The target was catechol O-methyltransferase from Mycobacterium tuberculosis.

Target sequence: MGMDQQPNPPDVDAFLDSTLVGDDPALAAALAASDAAELPRIAVSAQQGKFLCLLAGAIQARRVLEIGTLGGFSTIWLARGAGPQGRVVTLEYQPKHAEVARVNLQRAGVADRVEVVVGPALDTLPTLAGGPFDLVFIDADKENNVAYIQWAIRLARRGAVIVVDNVIRGGGILAESDDADAVAARRTLQMMGEHPGLDATAIQTVGRKGWDGFALALVR

Starting minibinder sequence: GKVKGYELEAYVMKFDDELDVMILAEDKNGKVKVFYFTLDDDKDDEEERKKFIKESLEKAKEKLQ

Here is the predicted structure of the unmutated complex.
Amino acid sequence: MGMDQQPNPPDVDAFLDSTLVGDDPALAAALAASDAAELPRIAVSAQQGKFLCLLAGAIQARRVLEIGTLGGFSTIWLARGAGPQGRVVTLEYQPKHAEVARVNLQRAGVADRVEVVVGPALDTLPTLAGGPFDLVFIDADKENNVAYIQWAIRLARRGAVIVVDNVIRGGGILAESDDADAVAARRTLQMMGEHPGLDATAIQTVGRKGWDGFALALVR
Amino acid sequence: GKVKGYELEAYVMKFDDELDVMILAEDKNGKVKVFYFTLDDDKDDEEERKKFIKESLEKAKEKLQ
Repeated sequence: MGMDQQPNPPDVDAFLDSTLVGDDPALAAALAASDAAELPRIAVSAQQGKFLCLLAGAIQARRVLEIGTLGGFSTIWLARGAGPQGRVVTLEYQPKHAEVARVNLQRAGVADRVEVVVGPALDTLPTLAGGPFDLVFIDADKENNVAYIQWAIRLARRGAVIVVDNVIRGGGILAESDDADAVAARRTLQMMGEHPGLDATAIQTVGRKGWDGFALALVR
Repeated sequence: GKVKGYELEAYVMKFDDELDVMILAEDKNGKVKVFYFTLDDDKDDEEERKKFIKESLEKAKEKLQ
């Protein structure tokens, strides 16, 4: 009984969600539809989604690129942050995920400002015309992060912000394991630190999704 | 390829009329160095691109010396 009453990171996330986000039927519906379609349960937390929303607003982002749509949860937040004058281009490999995302975006009232492009991101990125982008969010297959960041730097304006999710992986970036995602995340951070076109940092997070974090960089 | 204890990997990207070659070099301790080279590629010449990638790798290897 007493140990069940000790606060832990998931309980704090629940408090933050209820206090700073509140009831949001569109976001709840997006998660429910994603679950019903058996999409992986790897969407960003509501707090991280709202962070992206506020970041987009703070830099007055009008053109946003997202790599990795999944069910569109973060896409909704990005579209809200970019506002009615903004546009979001989001890249999704799997048509099933993209269809779920499109329905979720329609329900959230942002579909007219979001373009979902289906296909391997490395095939899609060279075809994009809507730039230069003000904000890029990278949250897809980790083994390709270095390539995605290289594209983001060229597609973004000087002073744009690049956010790369899942770069801490429970501390796995310092482990001696052969976990491919942890190896990719370590390499991603090192590349961002050495790349002359970026000024980068990373923030660790704890919460319902465990110990992880994201990188943030300015394009020089 | 491996040079002076570094493993090298080239990331090649064509955008507009430019070819960007980024060489990521990692040593045995996991330390990374990045080298970046750009070619004006307005003719879309595949042989010139292959030559430039090879030259970029050689330049990166020289800088690791």

Every structure and outcome described here was computed, not measured in an experiment.

The first variant combined F15Y, D20H and V34L, and was predicted to hurt binding. In the starting binder, F15 had rested against target W151, R154 and L155, D20 had formed a salt bridge with target R154, and V34 had met target E194 and H195. The variant could not be placed reliably on the target. Removing an acid beside an arginine may have been costly, but the edits were not separated. The start remained the running best.

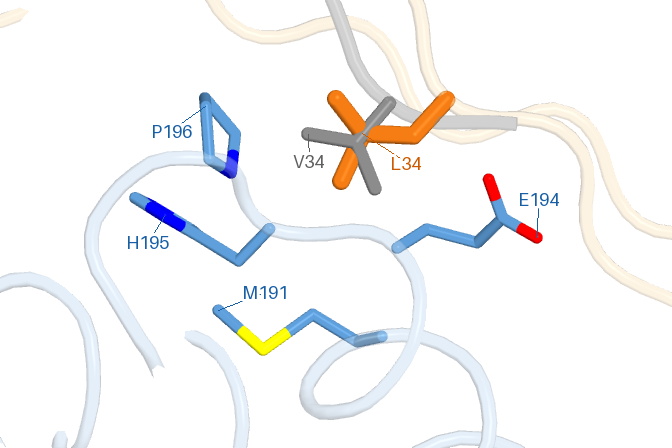
V34L beside target M191, E194, H195 and P196, with the old side chain gray, the new one orange and target residues blue. Throughout, dashed lines are the polar contacts of just the one model drawn; only those that persist from model to model count as bonds in the text.

In comparison to the running best, the binder carrying M13F, V32F and R49M showed a loss of predicted affinity. Binder M13 had lain against target Q150, W151 and R154, and binder V32 against target Q190, while R49 in the binder's helix had no stable contact. No dependable pose emerged to show whether the added rings or the lost charge were responsible.

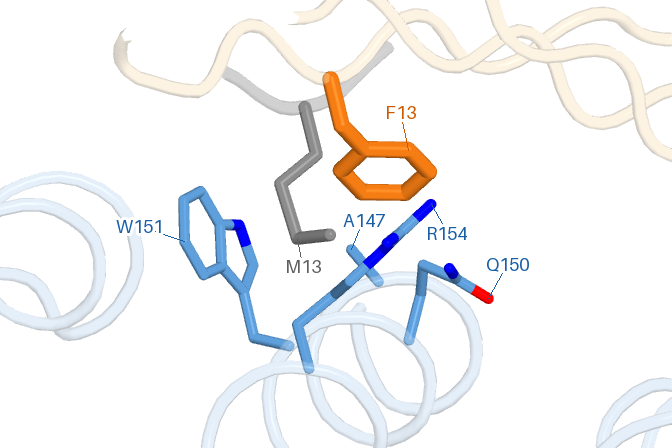
M13F with target A147, Q150, W151 and R154.

The E18S, L24I and V32F edits together sharply reduced predicted affinity. On the binder's second strand, E18 had paired with target R154, and L24 had touched target R187 and M191. Serine removed a charge, isoleucine moved a branch toward the backbone, and phenylalanine added bulk where valine had met target Q190. Any of these could have disturbed the fit, but the new pose was too uncertain to tell.

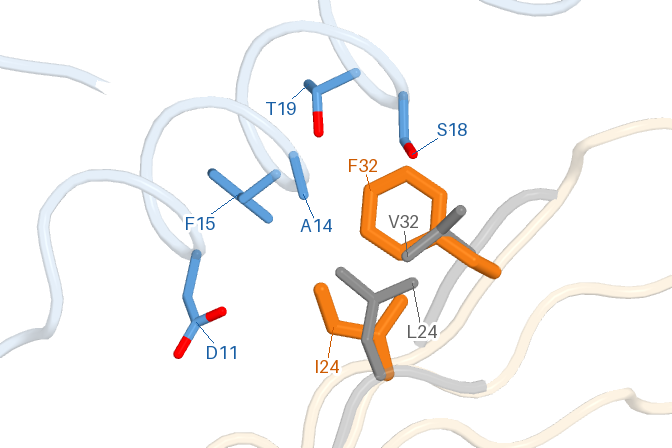
V32F and L24I, with the old binder laid onto the new pose, near target D11, A14, F15, S18 and T19.

With M13F, V32I and D42Y, predicted affinity stayed about level, and the edits were not kept. Binder F13 held target Q150 and W151 but exchanged R154 for A147. Binder I32 reached target R187 as well as Q190, while Y42, in a binder loop, found no lasting partner. Elsewhere, polar links formed to target R186 and Q150, and binder L24 lost target R187. The gains and losses may have offset each other.

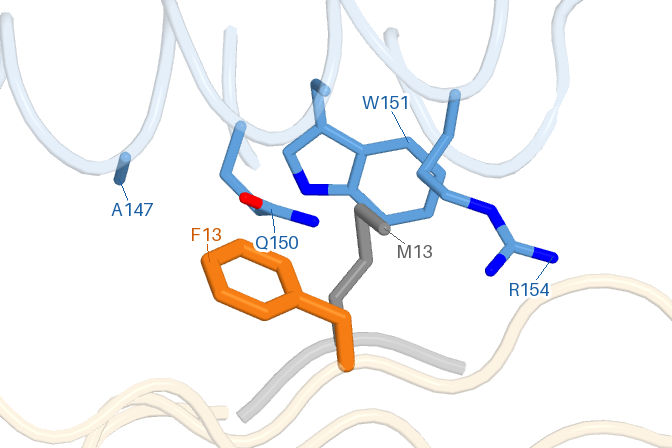
M13F among target A147, Q150, W151 and R154.

V12Y, M13F and V32F, applied to the running best, yielded a binder predicted to be roughly equivalent, which did not replace it. Binder F13 again met target A147, Q150 and W151, and binder Y12 had no steady partner. Binder F32 spread over target Q190, M191 and E194, while binder L24 lost target R187 and M191. Both rings could evidently be accommodated, so their earlier setback alongside R49M seemed to depend on the accompanying edit.

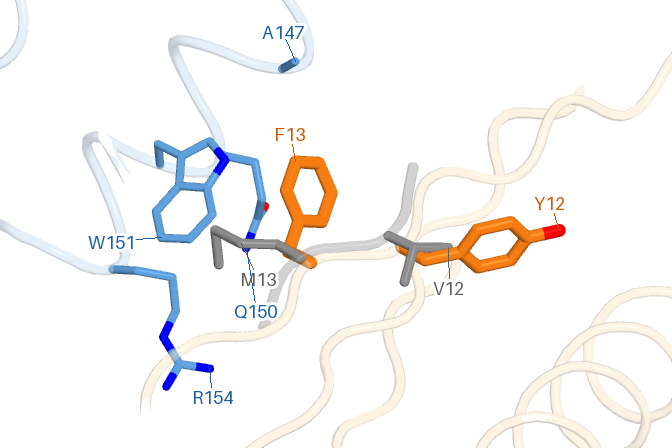
M13F and V12Y with target A147, Q150, W151 and R154.

Next came Y11F, F15L and V32I, which were predicted to help binding and became the running best. Without its hydroxyl, binder residue 11 kept target V146 and added A147, along with a backbone hydrogen bond to target Q150. Binder L15 retained target W151, R154 and L155, added P126, and made a backbone hydrogen bond to R154. Binder I32 added target R187 to its contact with Q190. These nonpolar side chains plausibly fitted the helical surface better, although none could be credited alone.

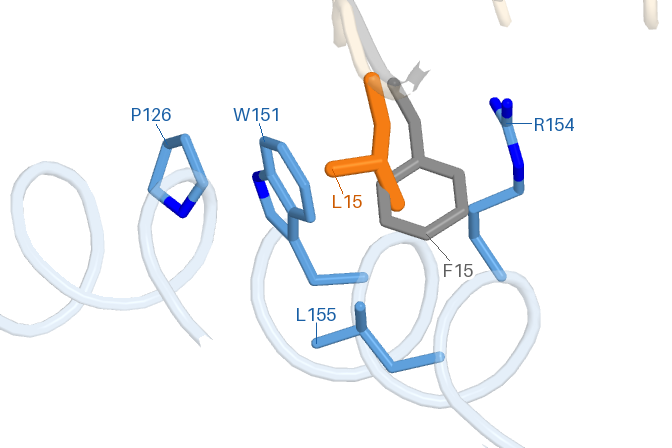
F15L beside target P126, W151, R154 and L155.

Compared with that running best, the binder carrying A10P, M22D and K43T showed a gain in predicted affinity and was carried forward. Binder M22 had lain against target Q150 and M191. Aspartate kept Q150 and gave up M191 for a hydrogen bond to target H195, suggesting that a polar group suited this spot. Binder P10 and T43 made no consistent contact, though indirect effects were possible. Binder F11 shifted from target V146 onto Q150 and W151, losing its backbone hydrogen bond, and binder V34 gained target P196.

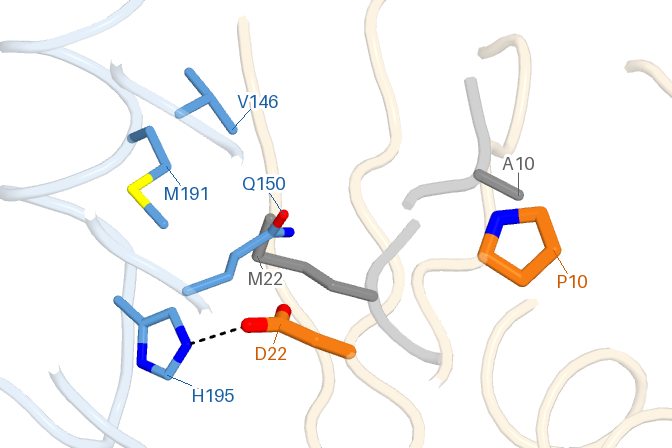
M22D and A10P with target V146, Q150, M191 and H195.

The I32R edit alone greatly reduced predicted affinity. Binder I32 had leaned on target R187 and Q190, and its replacement left no trustworthy pose. Isoleucine can lie along the hydrocarbon stem of an arginine, whereas a second arginine brings a like charge. Repulsion and lost packing were therefore reasonable explanations.

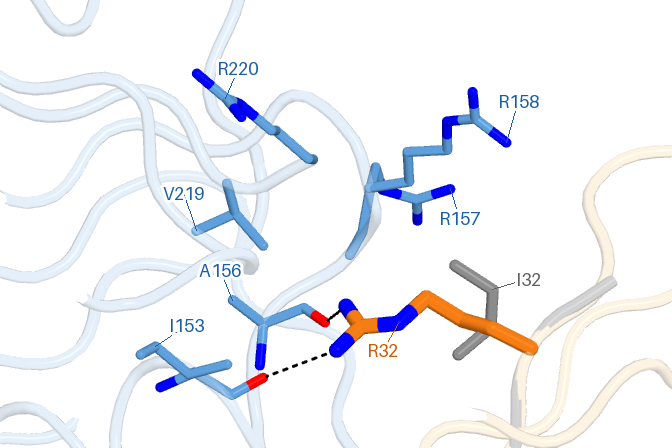
I32R, with the old binder laid onto the new pose, near target I153, A156, R157, R158, V219 and R220.

With V12I, predicted affinity improved, and the variant became the running best. Neither side chain at this position on the binder's first strand engaged the target steadily, but binder L24 picked up packing against target R187. The extra carbon may have adjusted how the strands sat, though no direct contact explained the gain.

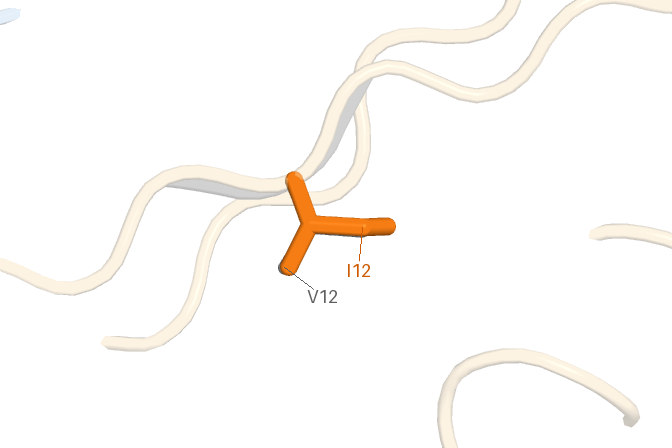
V12I, with no target residue close enough to be drawn.

F11Y, M13I and Y36I, applied to this binder, yielded a looser predicted complex. Binder Y11 made a hydrogen bond to target R187 and exchanged target W151 for V146. Binder I13 lost target Q150, while binder I36 settled against target H195 and P196, which tyrosine had only grazed. Target R154 gained a salt bridge to binder D22 but lost its bridge to binder E18 and its backbone hydrogen bond with binder L15. D22 also lost its hydrogen bond to target Q150. The new contacts apparently did not repay those surrendered.

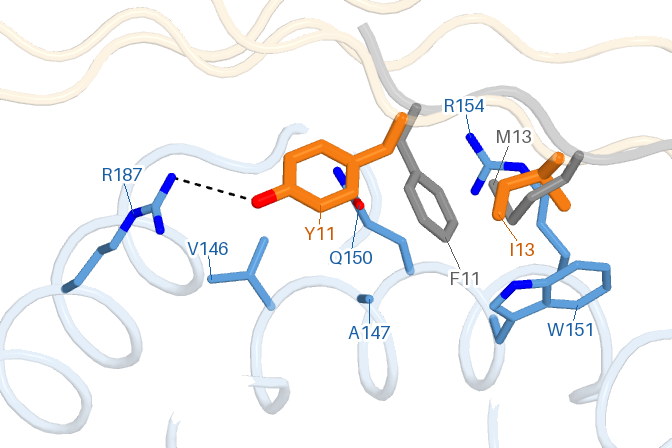
F11Y and M13I with target V146, A147, Q150, W151, R154 and R187.

The next variant restored three starting residues through L15F, D22M and I32V, and was predicted to hurt binding. Binder F15 covered more of the target than leucine now did, touching P126, W151, R154 and L155, but lacked the backbone hydrogen bond to R154. Binder M22 regained target M191 at the expense of hydrogen bonds to Q150 and H195, and binder V32 kept only target Q190, losing R187 and E194. Broader packing at positions 15 and 22 seemed unable to offset these losses.

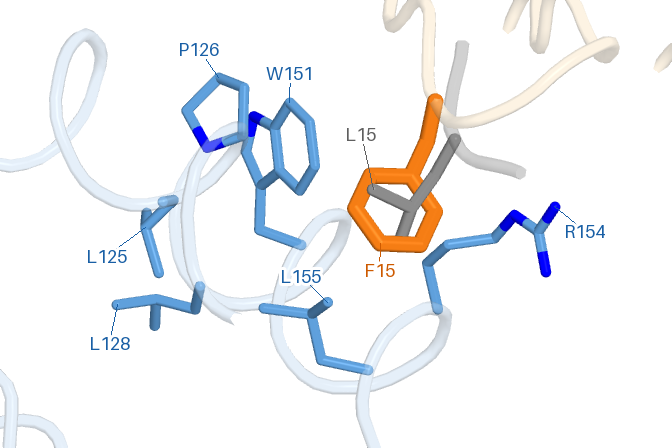
L15F among target L125, P126, L128, W151, R154 and L155.

Relative to the running best, the binder carrying M13W showed a large loss of predicted affinity. Flexible binder M13 had fitted against target Q150, W151 and R154, and the tryptophan variant found no convincing placement. Since phenylalanine had been tolerated in earlier backgrounds, the size of the rigid double ring was a likelier obstacle than aromatic character itself.

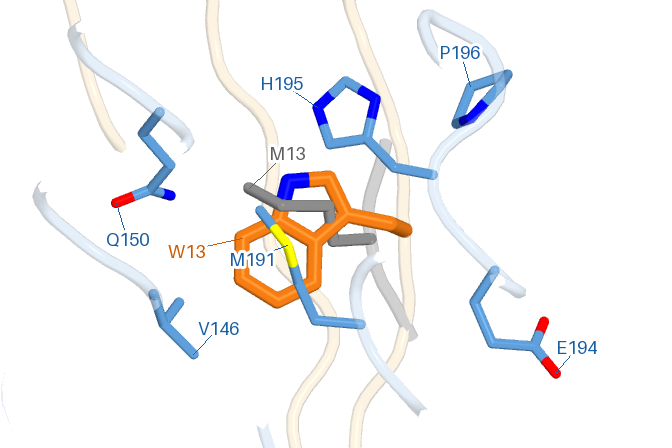
M13W, with the old binder laid onto the new pose, near target V146, Q150, M191, E194, H195 and P196.

The D40E edit enhanced predicted affinity and was kept. It lengthened an acidic side chain on the binder's third strand while preserving its charge. Neither residue touched the target consistently, so the contacts did not account for the result.

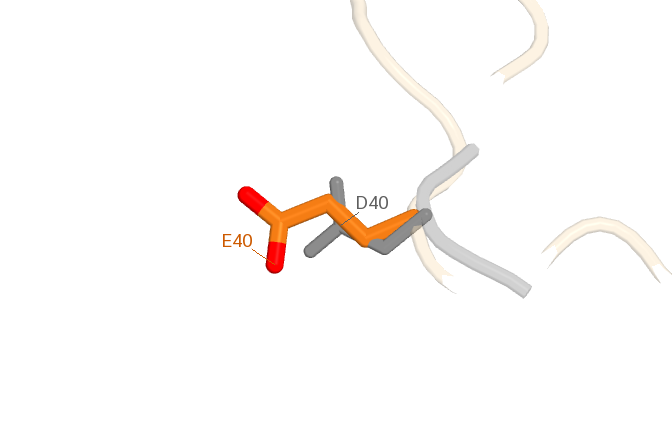
D40E, with no target residue near enough to be shown.

With K14M, L15E and L24K, predicted affinity fell far below that of the running best. Binder K14 had only brushed target W151, but binder L15 had held target R154, and binder L24 had nestled against target V146, R187 and M191. Replacing both leucines with charged residues probably spoiled this packing, and lysine may have repelled target R187. The pose was too doubtful to confirm either idea.

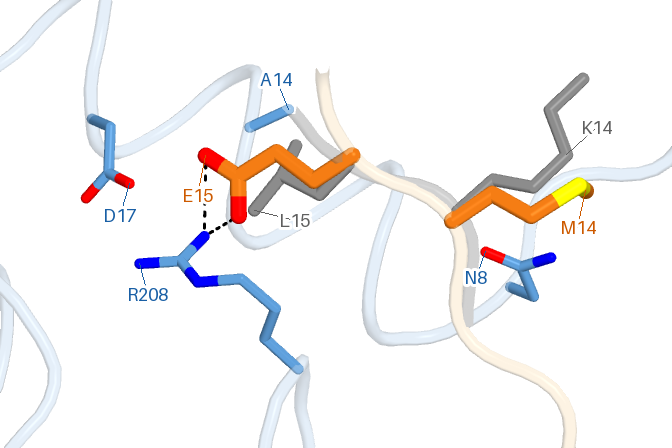
L15E and K14M, with the old binder laid onto the new pose, near target N8, A14, D17 and R208.

M13V, E18W and E26Y, applied to the running best, yielded a binder predicted to be much looser. Binder E18 and E26 had formed salt bridges with target R154 and R187, respectively, which neutral aromatics could not reproduce. Valine also lacked the reach of binder M13 toward target Q150, W151 and R154. These losses plausibly compounded, although no reliable pose was obtained.

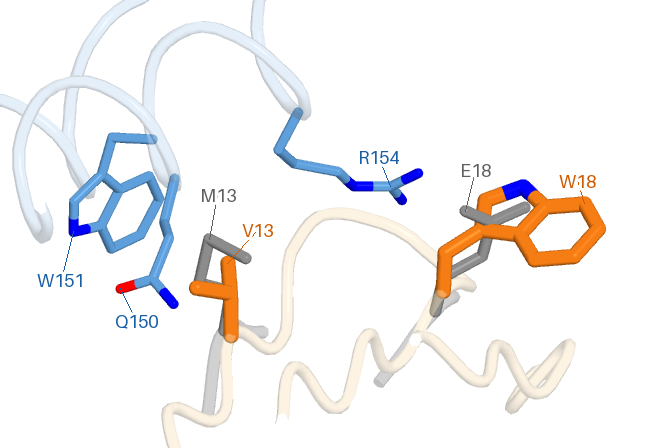
M13V and E18W with target Q150, W151 and R154.

The best design overall was the one completed by D40E, which also carried A10P, Y11F, V12I, F15L, M22D, V32I and K43T. It was predicted to bind far better than the start, with moderate confidence in its modelled interface.

Final sequence: GKVKGYELEPFIMKLDDELDVDILAEDKNGKIKVFYFTLEDDTDDEEERKKFIKESLEKAKEKLQ

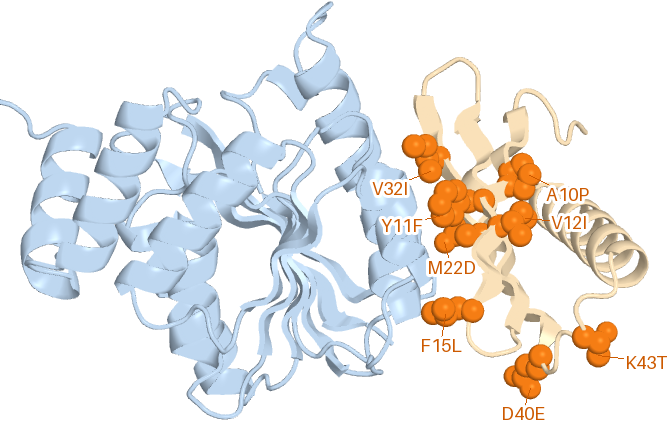
The whole final complex, with the target pale blue, the binder pale orange and side chains that differ from the start as orange spheres.

The predictions favored three binder strands presenting nonpolar side chains of moderate size to the target's helices. Binder F11 and M13 covered target Q150 and W151, and binder L15 met target R154. Binder L24, I32 and V34 together covered target V146, R187, Q190, M191 and E194 through P196. Acids complemented this packing: binder D16, E18 and D20 paired with target R154, binder E9 and E26 paired with target R187, and binder D22 made hydrogen bonds to target Q150 and H195. Conservative edits at binder positions 12 and 40 were also favored, despite making no steady contact.

The clearest things to avoid in the binder were tryptophan at position 13 and arginine at position 32, each tested alone. On the less specific evidence of combined edits, the predictions also disfavored charging the leucines at 15 and 24, placing valine or isoleucine at 13, and removing the acids that faced the target's two arginines.